Redesigning a Minibinder for the Acyl Carrier Protein AcpXL

AcpXL is a bacterial acyl carrier protein, one of a family that carries growing fatty acid chains. The site considered here was a largely helical surface on which exposed hydrophobic side chains lay between acidic and basic residues. All structures and outcomes described below were computed, not measured, and each design was judged at its predicted interface.

Target sequence: MNVNEVYPKVSEIIADVLVIDQDDVTVDKSLIMDLGAESIDFLDLVFQLEKEFKIKIPRGQLEKNARGDLAEDEFEKGGALTERGLAALKSYLSEVPAERFKTNMKVNEIPMLFTVETFCKLVVSALQEQQAVEALA

Starting binder sequence: SLYNMYRRYDEIVAVYPGDYDELEEVYEKLKDIVEKDGEIDEKAVEDLKDEIEDKFDPKFARVLTRMVEFTVDDVREEIRAAAANQ

The predicted pose of the binder on its target:
């Protein structure tokens, strides 16, 4: 499955969680900045995505994916991203315009970057990871 | 298996700003419903969902209700799967 294949259901779920018109849920929209999501809305969204797609999205999965092979102290120090951490985050969130990233970005500011496309890619990645694990077993 | 119930509960606890005793009461009632031998007591499920709506802030009640519904659905699927293998 790819982003285009998951988008219809992901956008429907986002619209339901946030109680907004599905037509407003376009791939470029930030959930917090454009659509008004709060912290609890992300948990509701994750639970519904997990049920719909039969996947698991543990807490902090987006940050874990962005960190990749970096050690914790290579990614962030004292709650702020390092240069390497910021570069890794930009690479992972390639759908987010570069001007939204700050040079002194805090870890707790990362969720403000998440777009509708970010969640579509997360679902696709989670589906692919499950298939890869099953193939190795 | 009730693995997803345990995981979802842990995630809710991690973000809940209030008294954990309230969450624990909901969790224990859900366990009683889904661990009972035989069929799911559907009235007990509806009573628990009503209690959640009464006790919790609306957005949090929605998330807890999802945990209840998805856990019960998981158990219903296990019951159907077990019956199909008989």
């Amino acid at each position: 499955m790819n982003v285009n294949e998951v988008y219809p259901k992901v956008s429907e779920i986002i619209a339901d969680v946030l109680v907004i018109d599905q037509d407003d849920v376009t791939v470029d929209k930030s959930l917090i900045m454009d659509l008004g999501a709060e912290s609890i809305d992300f948990l509701d969204l994750v639970f519904q995505l997990e049920k719909e797609f039969k996947i698991k999205i543990p807490r902090g999965q987006l940050e874990k994916n962005a960190r990749g092979d970096l050690a914790e102290d290579e990614f962030e120090k004292g709650g702020a991203l390092t240069e390497r951490g910021l570069a890794a985050l930009k690479s992972y969130l390639s759908e987010v315009p570069a001007e939204r990233f700050k040079t002194n970005m805090k870890v707790n500011e990362i969720p403000m970057l998440f777009t509708v496309e970010t969640f579509c890619k997360l679902v696709v990645s989670a589906l692919q990871e499950q298939q890869a694990v099953e193939a190795l077993a | 298996s009730l693995y997803n119930m345990y995981r979802r509960y842990d995630e809710i606890v991690a973000v809940y700003p209030g008294d954990y005793d309230e969450l624990e009461e909901v969790y224990e009632k859900l366990k009683d419903i889904v661990e009972k031998d035989g069929e799911i007591d559907e009235k007990a499920v509806e009573d628990l969902k009503d209690e959640i709506e009464d006790k919790f802030d609306p957005k949090f009640a929605r998330v807890l209700t999802r945990m209840v519904e998805f856990t019960v659905d998981d158990v219903r699927e296990e019951i159907r799967a077990a019956a199909a293998n008989q």

The 86-residue binder engaged the site with helices 1 and 4. Its R8, I12, F60, V63 and F70 lay against a hydrophobic strip formed by target I40, L43 and F47. Around this strip, binder K59, R62 and R66 paired with acidic target residues, binder R7 with target E50, and binder D74 with target K51. Each round made replacements in the baseline, the best design so far, and was compared with it.

Following N4D in round 1, predicted binding to the target was essentially unaltered. The asparagine, in helix 1, had only grazed target K56, whereas the aspartate formed a salt bridge with it. Exposed charge pairs often gain little over their interactions with water, which may explain why this one brought no advantage. The replacement was not kept.

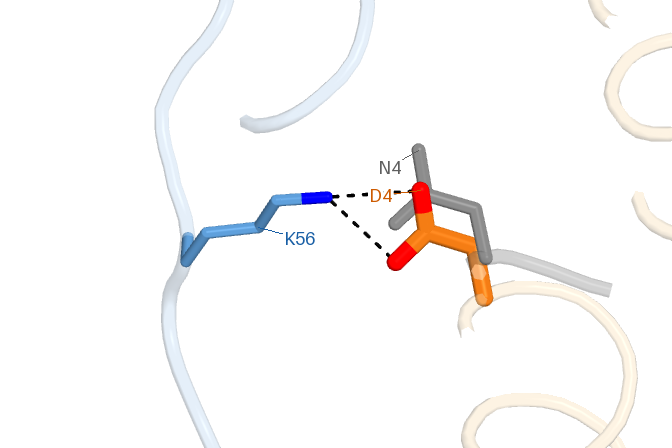
Binder N4D beside target K56, with the old side chain in gray, the new one in orange and the target residue in blue. The close-ups each come from a single predicted structure, whose polar contacts are dashed; the text goes by what most predictions agree on, which may be fewer bonds.

After D73S in round 2, the modelled interface was plausibly as stable as before. The aspartate in helix 4 had made slight contact with target K51, and the serine hydrogen-bonded to that lysine. Trading a loosely placed charge for a hydrogen bond appeared to be an even exchange, and the baseline stood.

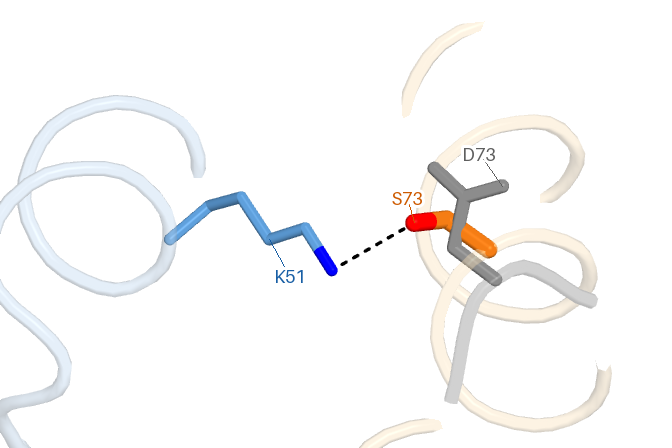
Binder D73S with target K51.

Under E77Q in round 3, predicted binding was preserved. Both glutamate and glutamine, farther along helix 4, only brushed target K51. A charge so weakly engaged probably contributed little, and the starting design remained the baseline.

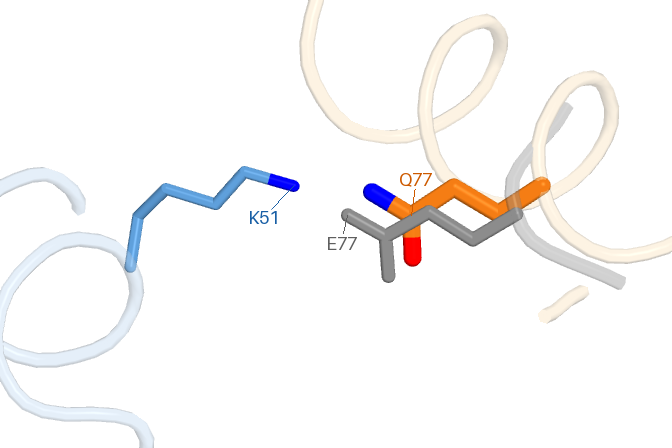
Binder E77Q with target K51.

In round 4, R7Q/F70V rendered the binder less potent at binding the target, according to the prediction. Glutamine 7 gave up the arginine's salt bridge with target E50 and merely skimmed target P58 and R59. In helix 4, the phenylalanine had rested on target F47, Q48 and K51, but the smaller valine hardly reached that surface. New contacts elsewhere, including salt bridges from binder E69 to target K51 and binder D74 to target K56, evidently did not compensate. Either replacement could have been responsible, and both were discarded.

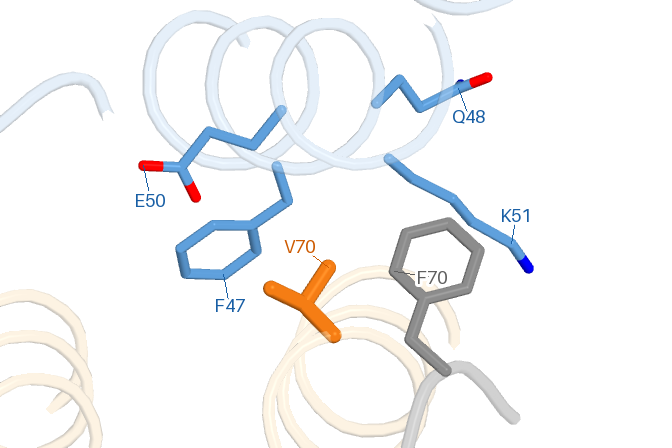
Binder F70V with target F47, Q48, E50 and K51.

After M67F/F70L in round 5, computed binding was better than that of the baseline. Methionine 67, in helix 4, had made no consistent contact, and the new phenylalanine lightly touched target F47. Leucine 70 maintained the packing on target F47 and K51 while exchanging target Q48 for E50. In helix 1, binder N4 and R7 settled against target K56 and P58, respectively, although binder R8 came near the like charge of target K56. The two hydrophobic side chains may have fitted better around target F47, but their contributions could not be separated. This design became the baseline.

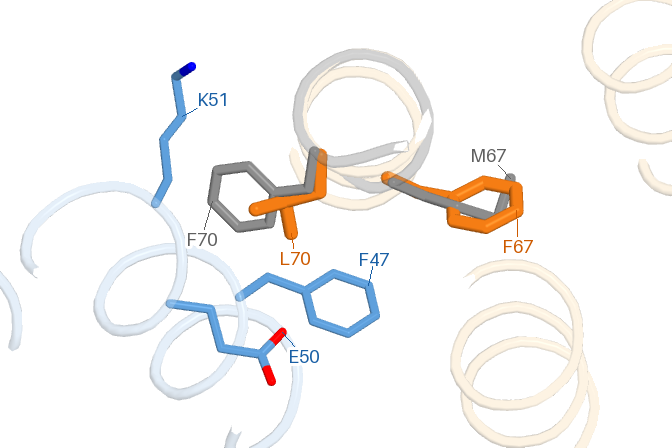
Binder M67F/F70L with target F47, E50 and K51, the old binder overlaid on the new pose.

Following R8K in round 6, predicted binding was reduced. Like the arginine, the lysine in helix 1 lay on target F47 and formed a salt bridge with target E50, and it also avoided the close approach to target K56. Binder R7 lost its packing on target P58, but other contacts were gained, so the contacts did not clearly explain the decline. Arginine's flat guanidinium group may suit a place between an aromatic ring and a carboxylate. R8 was retained.

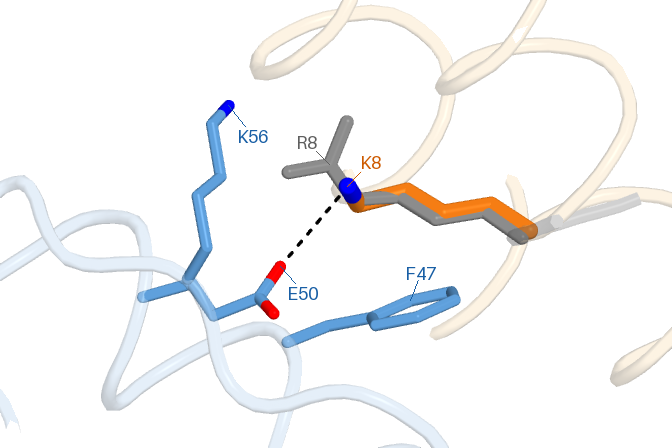
Binder R8K with target F47, E50 and K56.

After L70N in round 7, the modelled interface was plausibly much less stable. The leucine had covered target F47, E50 and K51, whereas the asparagine held only K51. The helix 1 contacts with target K56 and P58 also disappeared. Since the two side chains are similar in size, the result suggested a need for nonpolar surface beside target F47. The replacement was rejected.

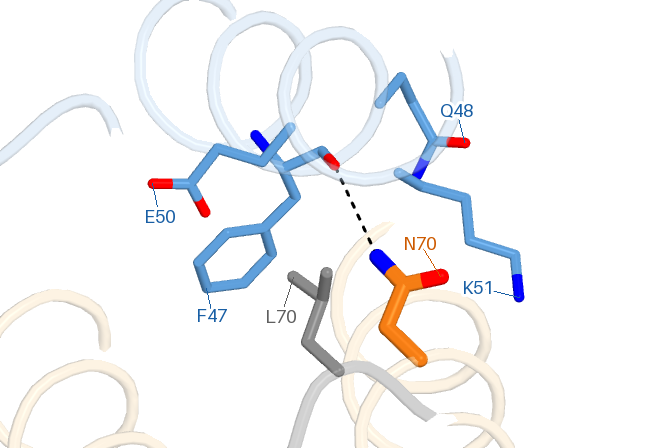
Binder L70N with target F47, Q48, E50 and K51.

Under L70R in round 8, predicted binding was severely impaired. The arginine lost the leucine's contact with target F47 and only grazed target E50 and K51, while helix 1 again withdrew from target K56 and P58. Its long chain was apparently no substitute for a compact hydrophobic group, and its charge may have been unwelcome near the target lysine. Leucine stayed.

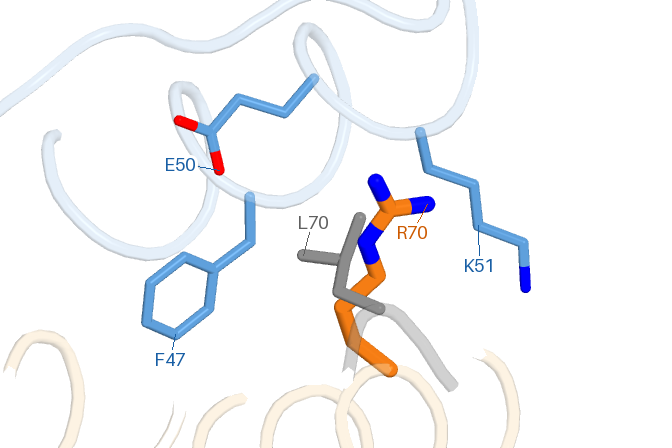
Binder L70R with target F47, E50 and K51.

In round 9, F60Q rendered the binder more potent at binding the target in the model. The phenylalanine, in helix 4, had packed against target I40, which the glutamine scarcely touched. Elsewhere, binder E11 gained packing on target F47, binder V15 on target L43, and binder K59 on target D41, while the helix 1 contacts with target K56 and P58 lapsed. The local change did not account for the gain, though removing the bulky ring may have let the binder seat differently. F60Q joined the baseline.

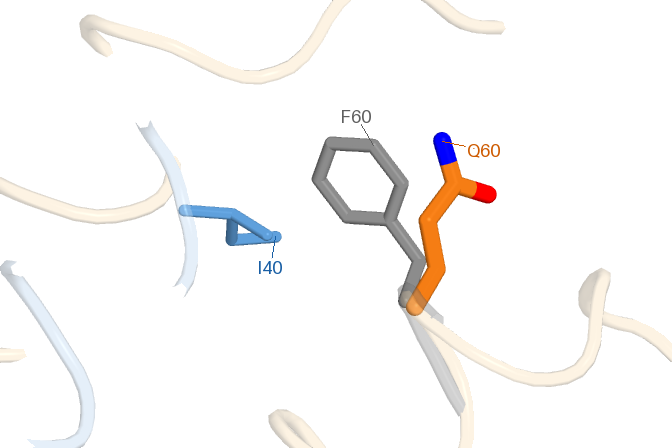
Binder F60Q with target I40, the old binder overlaid on the new pose.

After V15A in round 10, computed binding was worse than that of the baseline. The valine in helix 1 had rested on target L43, but alanine barely reached target I40 and L43. Binder E11 and K59 also lost packing, although the contacts with target K56 and P58 returned. The missing methyl groups had probably helped cover the hydrophobic strip, and valine was kept.

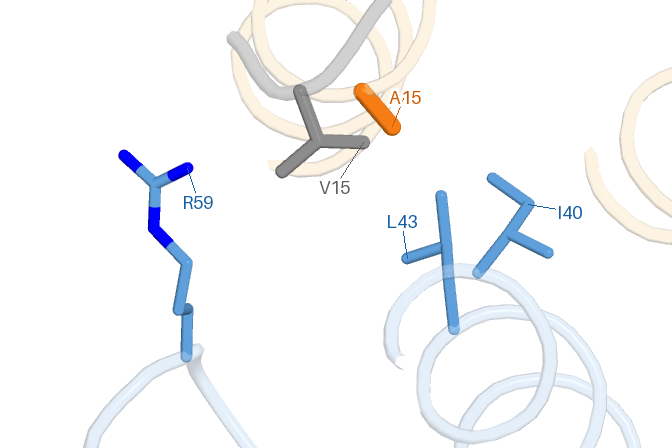
Binder V15A with target I40, L43 and R59.

Following V15S/L70N in round 11, predicted binding was greatly reduced. Valine had packed on target L43, and leucine on target F47, Q48 and K51. With both replaced by polar residues, the binder could not be placed reliably, so no new contacts could be described. L70N had been very damaging alone, which left the serine's share unknown. Neither was carried forward.

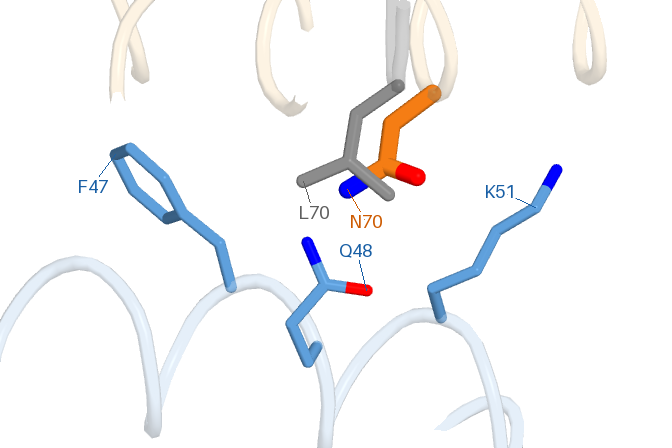
Binder L70N with target F47, Q48 and K51.

After V63M in round 12, the modelled interface was plausibly far less stable. In the baseline, this helix 4 valine sat against target I40 and D44, and the methionine reached target L43 and F47 as well. Binder E11 and I12 gained contacts, but packing was lost between binder E11 and target F47, binder V15 and target L43, and binder R62 and target V19. The longer side chain may have crowded the center of the interface, so touching more residues did not mean fitting better. The baseline was unchanged.

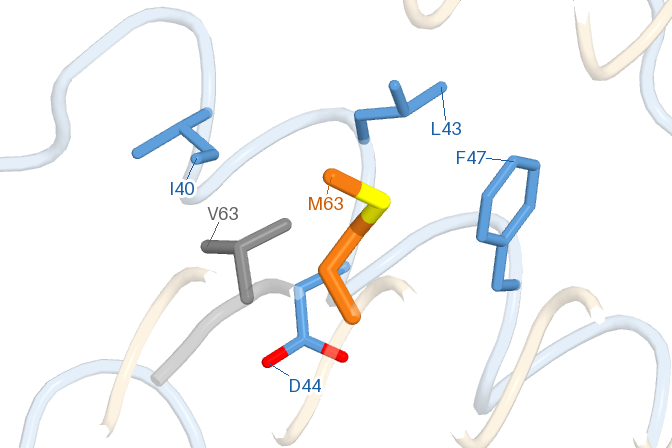
Binder V63M with target I40, L43, D44 and F47.

Under A14D/V63K in round 13, predicted binding was strongly impaired. The alanine in helix 1 had just touched target R59, and the valine had packed on target I40 and D44, but the variant yielded no trustworthy pose. A long, charged lysine would be difficult to accommodate where methionine had already fared poorly, although the aspartate may also have contributed. Both were dropped.

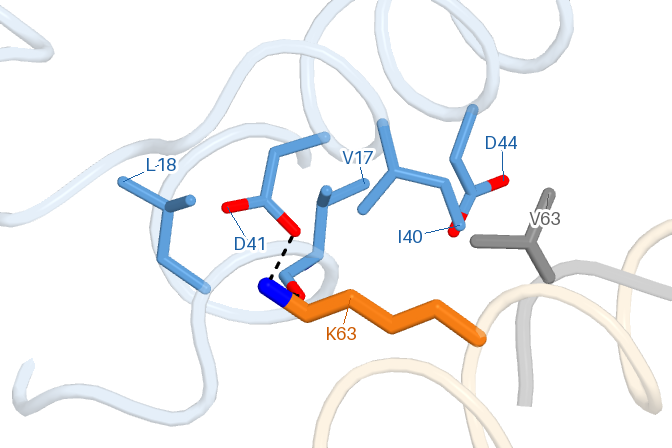
Binder V63K with target V17, L18, I40, D41 and D44.

In round 14, L70V left the binder less potent at binding the target, as modelled. Valine packed on target E50 and K51 but lacked the leucine's contacts with target F47 and Q48, and several other contacts shifted. The penalty was milder than those of asparagine and arginine on the earlier baseline, suggesting that valine had suitable chemistry but too little reach. Leucine was again retained.

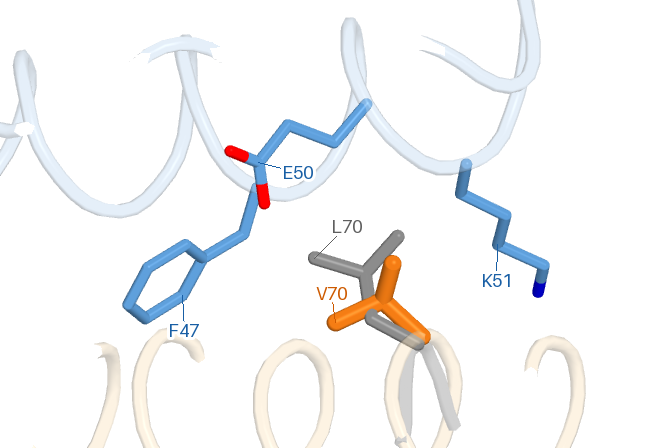
Binder L70V with target F47, E50 and K51, the old binder overlaid on the new pose.

After R66W in round 15, computed binding surpassed that of the baseline. The arginine in helix 4 had formed salt bridges with target D16 and D44 and packed on target D44 and Q48. Tryptophan kept a hydrogen bond to target D44 and spread across target F47, Q48 and K51. The indole probably suited this boundary by offering both a hydrogen bond donor and a broad nonpolar face, while binder R62 still paired with the two target aspartates. Helix 1 regained its contacts with target K56 and P58, though binder E11, V15 and K59 lost some packing. R66W entered the baseline.

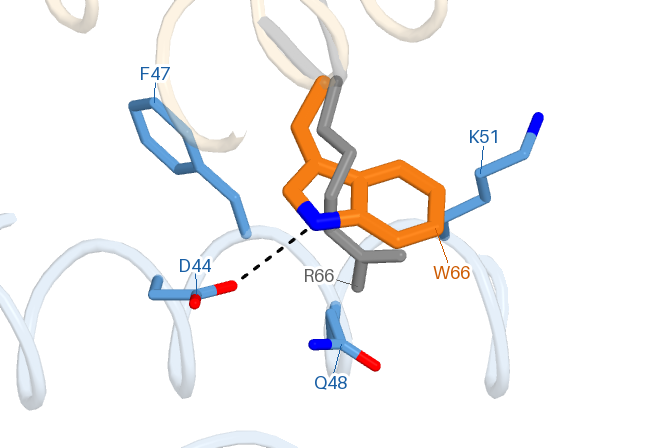
Binder R66W with target D44, F47, Q48 and K51, the old binder overlaid on the new pose.

Following E53W/E69D in round 16, predicted binding was about the same. Position 53, in binder helix 3, made no lasting target contact as either residue. In helix 4, the shorter aspartate only grazed target K51, with which the glutamate had formed a salt bridge. That bridge appeared dispensable, perhaps because binder D73 also paired with the lysine. The pair was not adopted.

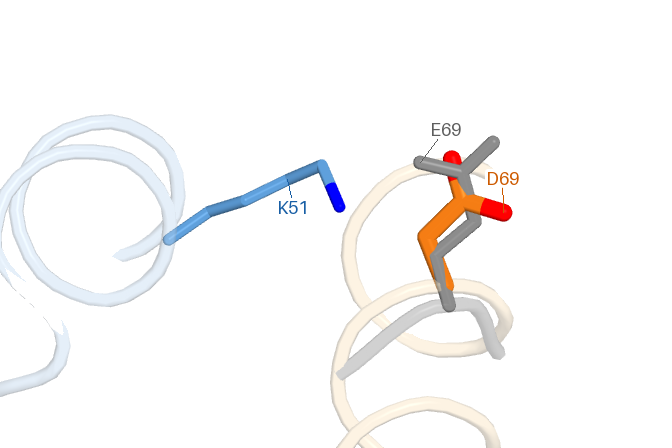
Binder E69D with target K51.

After N4D/Y9F in round 17, the modelled interface was plausibly no more or less stable. The aspartate preserved the asparagine's packing on target K56 and added a salt bridge, while neither tyrosine nor phenylalanine at position 9 of helix 1 steadily engaged the target. As in round 1, the extra charge pair brought no evident benefit, and the baseline stood.

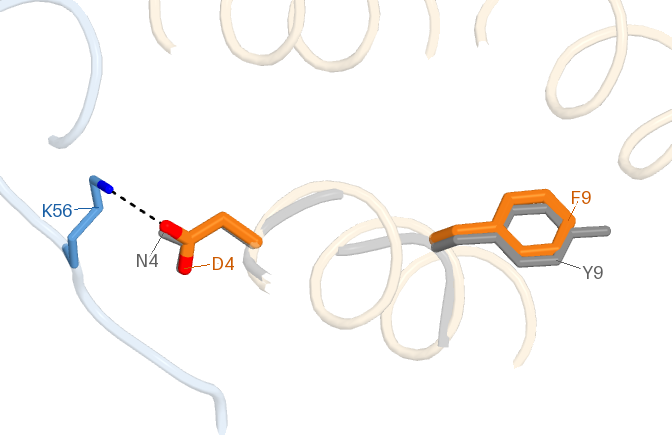
Binder N4D/Y9F with target K56.

Under R8Q in round 18, predicted binding was drastically impaired. The arginine had lain on target F47 and paired with target E50, despite the nearby positive charge of target K56. With glutamine, no dependable pose was obtained. Together with the smaller loss for lysine, this suggested that both the charge and the shape of arginine mattered, and R8 was kept.

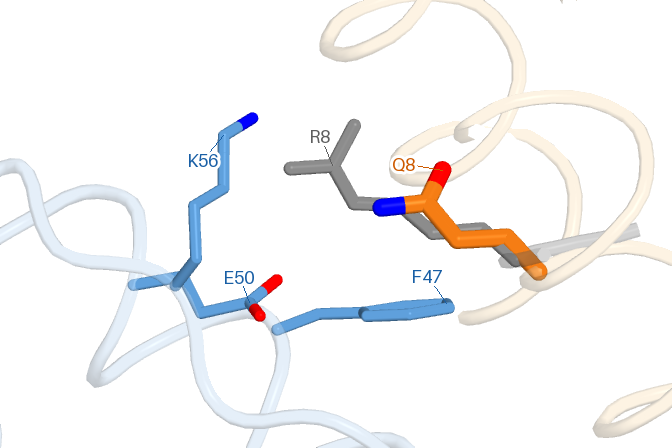
Binder R8Q with target F47, E50 and K56.

The best design overall was therefore that of round 15, carrying F60Q/R66W/M67F/F70L. It was predicted to bind far better than the starting design, and its interface was modelled with confidence.

Final binder sequence: SLYNMYRRYDEIVAVYPGDYDELEEVYEKLKDIVEKDGEIDEKAVEDLKDEIEDKFDPKQARVLTWFVELTVDDVREEIRAAAANQ

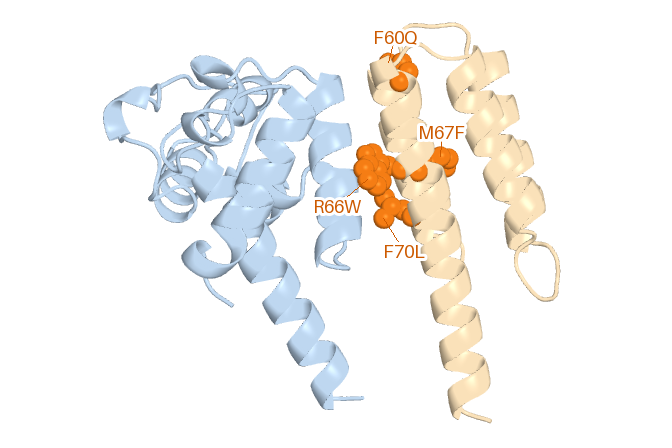
The final complex, with the target in pale blue, the binder in pale orange and the side chains that differ from the start as orange spheres.

For this target, the predictions favored closely fitted coverage of its I40, L43 and F47. Binder I12 and a compact V63 occupied the center, with L70 and W66 beside target F47 and the tryptophan also hydrogen-bonding to target D44. Binder F67 was favored only as tested, together with L70. Valine was preferred to alanine at binder position 15, although its packing varied with the pose, and glutamine was preferred to phenylalanine at position 60.

Among the binder's charged positions, the predictions most clearly favored arginine at 8, against target F47 and E50. Binder R7, K59 and R62 supplied further salt bridges but were never tested individually. Adjusting peripheral polar contacts with target K51 and K56 made little difference. The changes to avoid, on these predictions, were a longer side chain at binder position 63, a polar, charged or shorter one at 70, truncation at 15, and loss of the arginine at 8.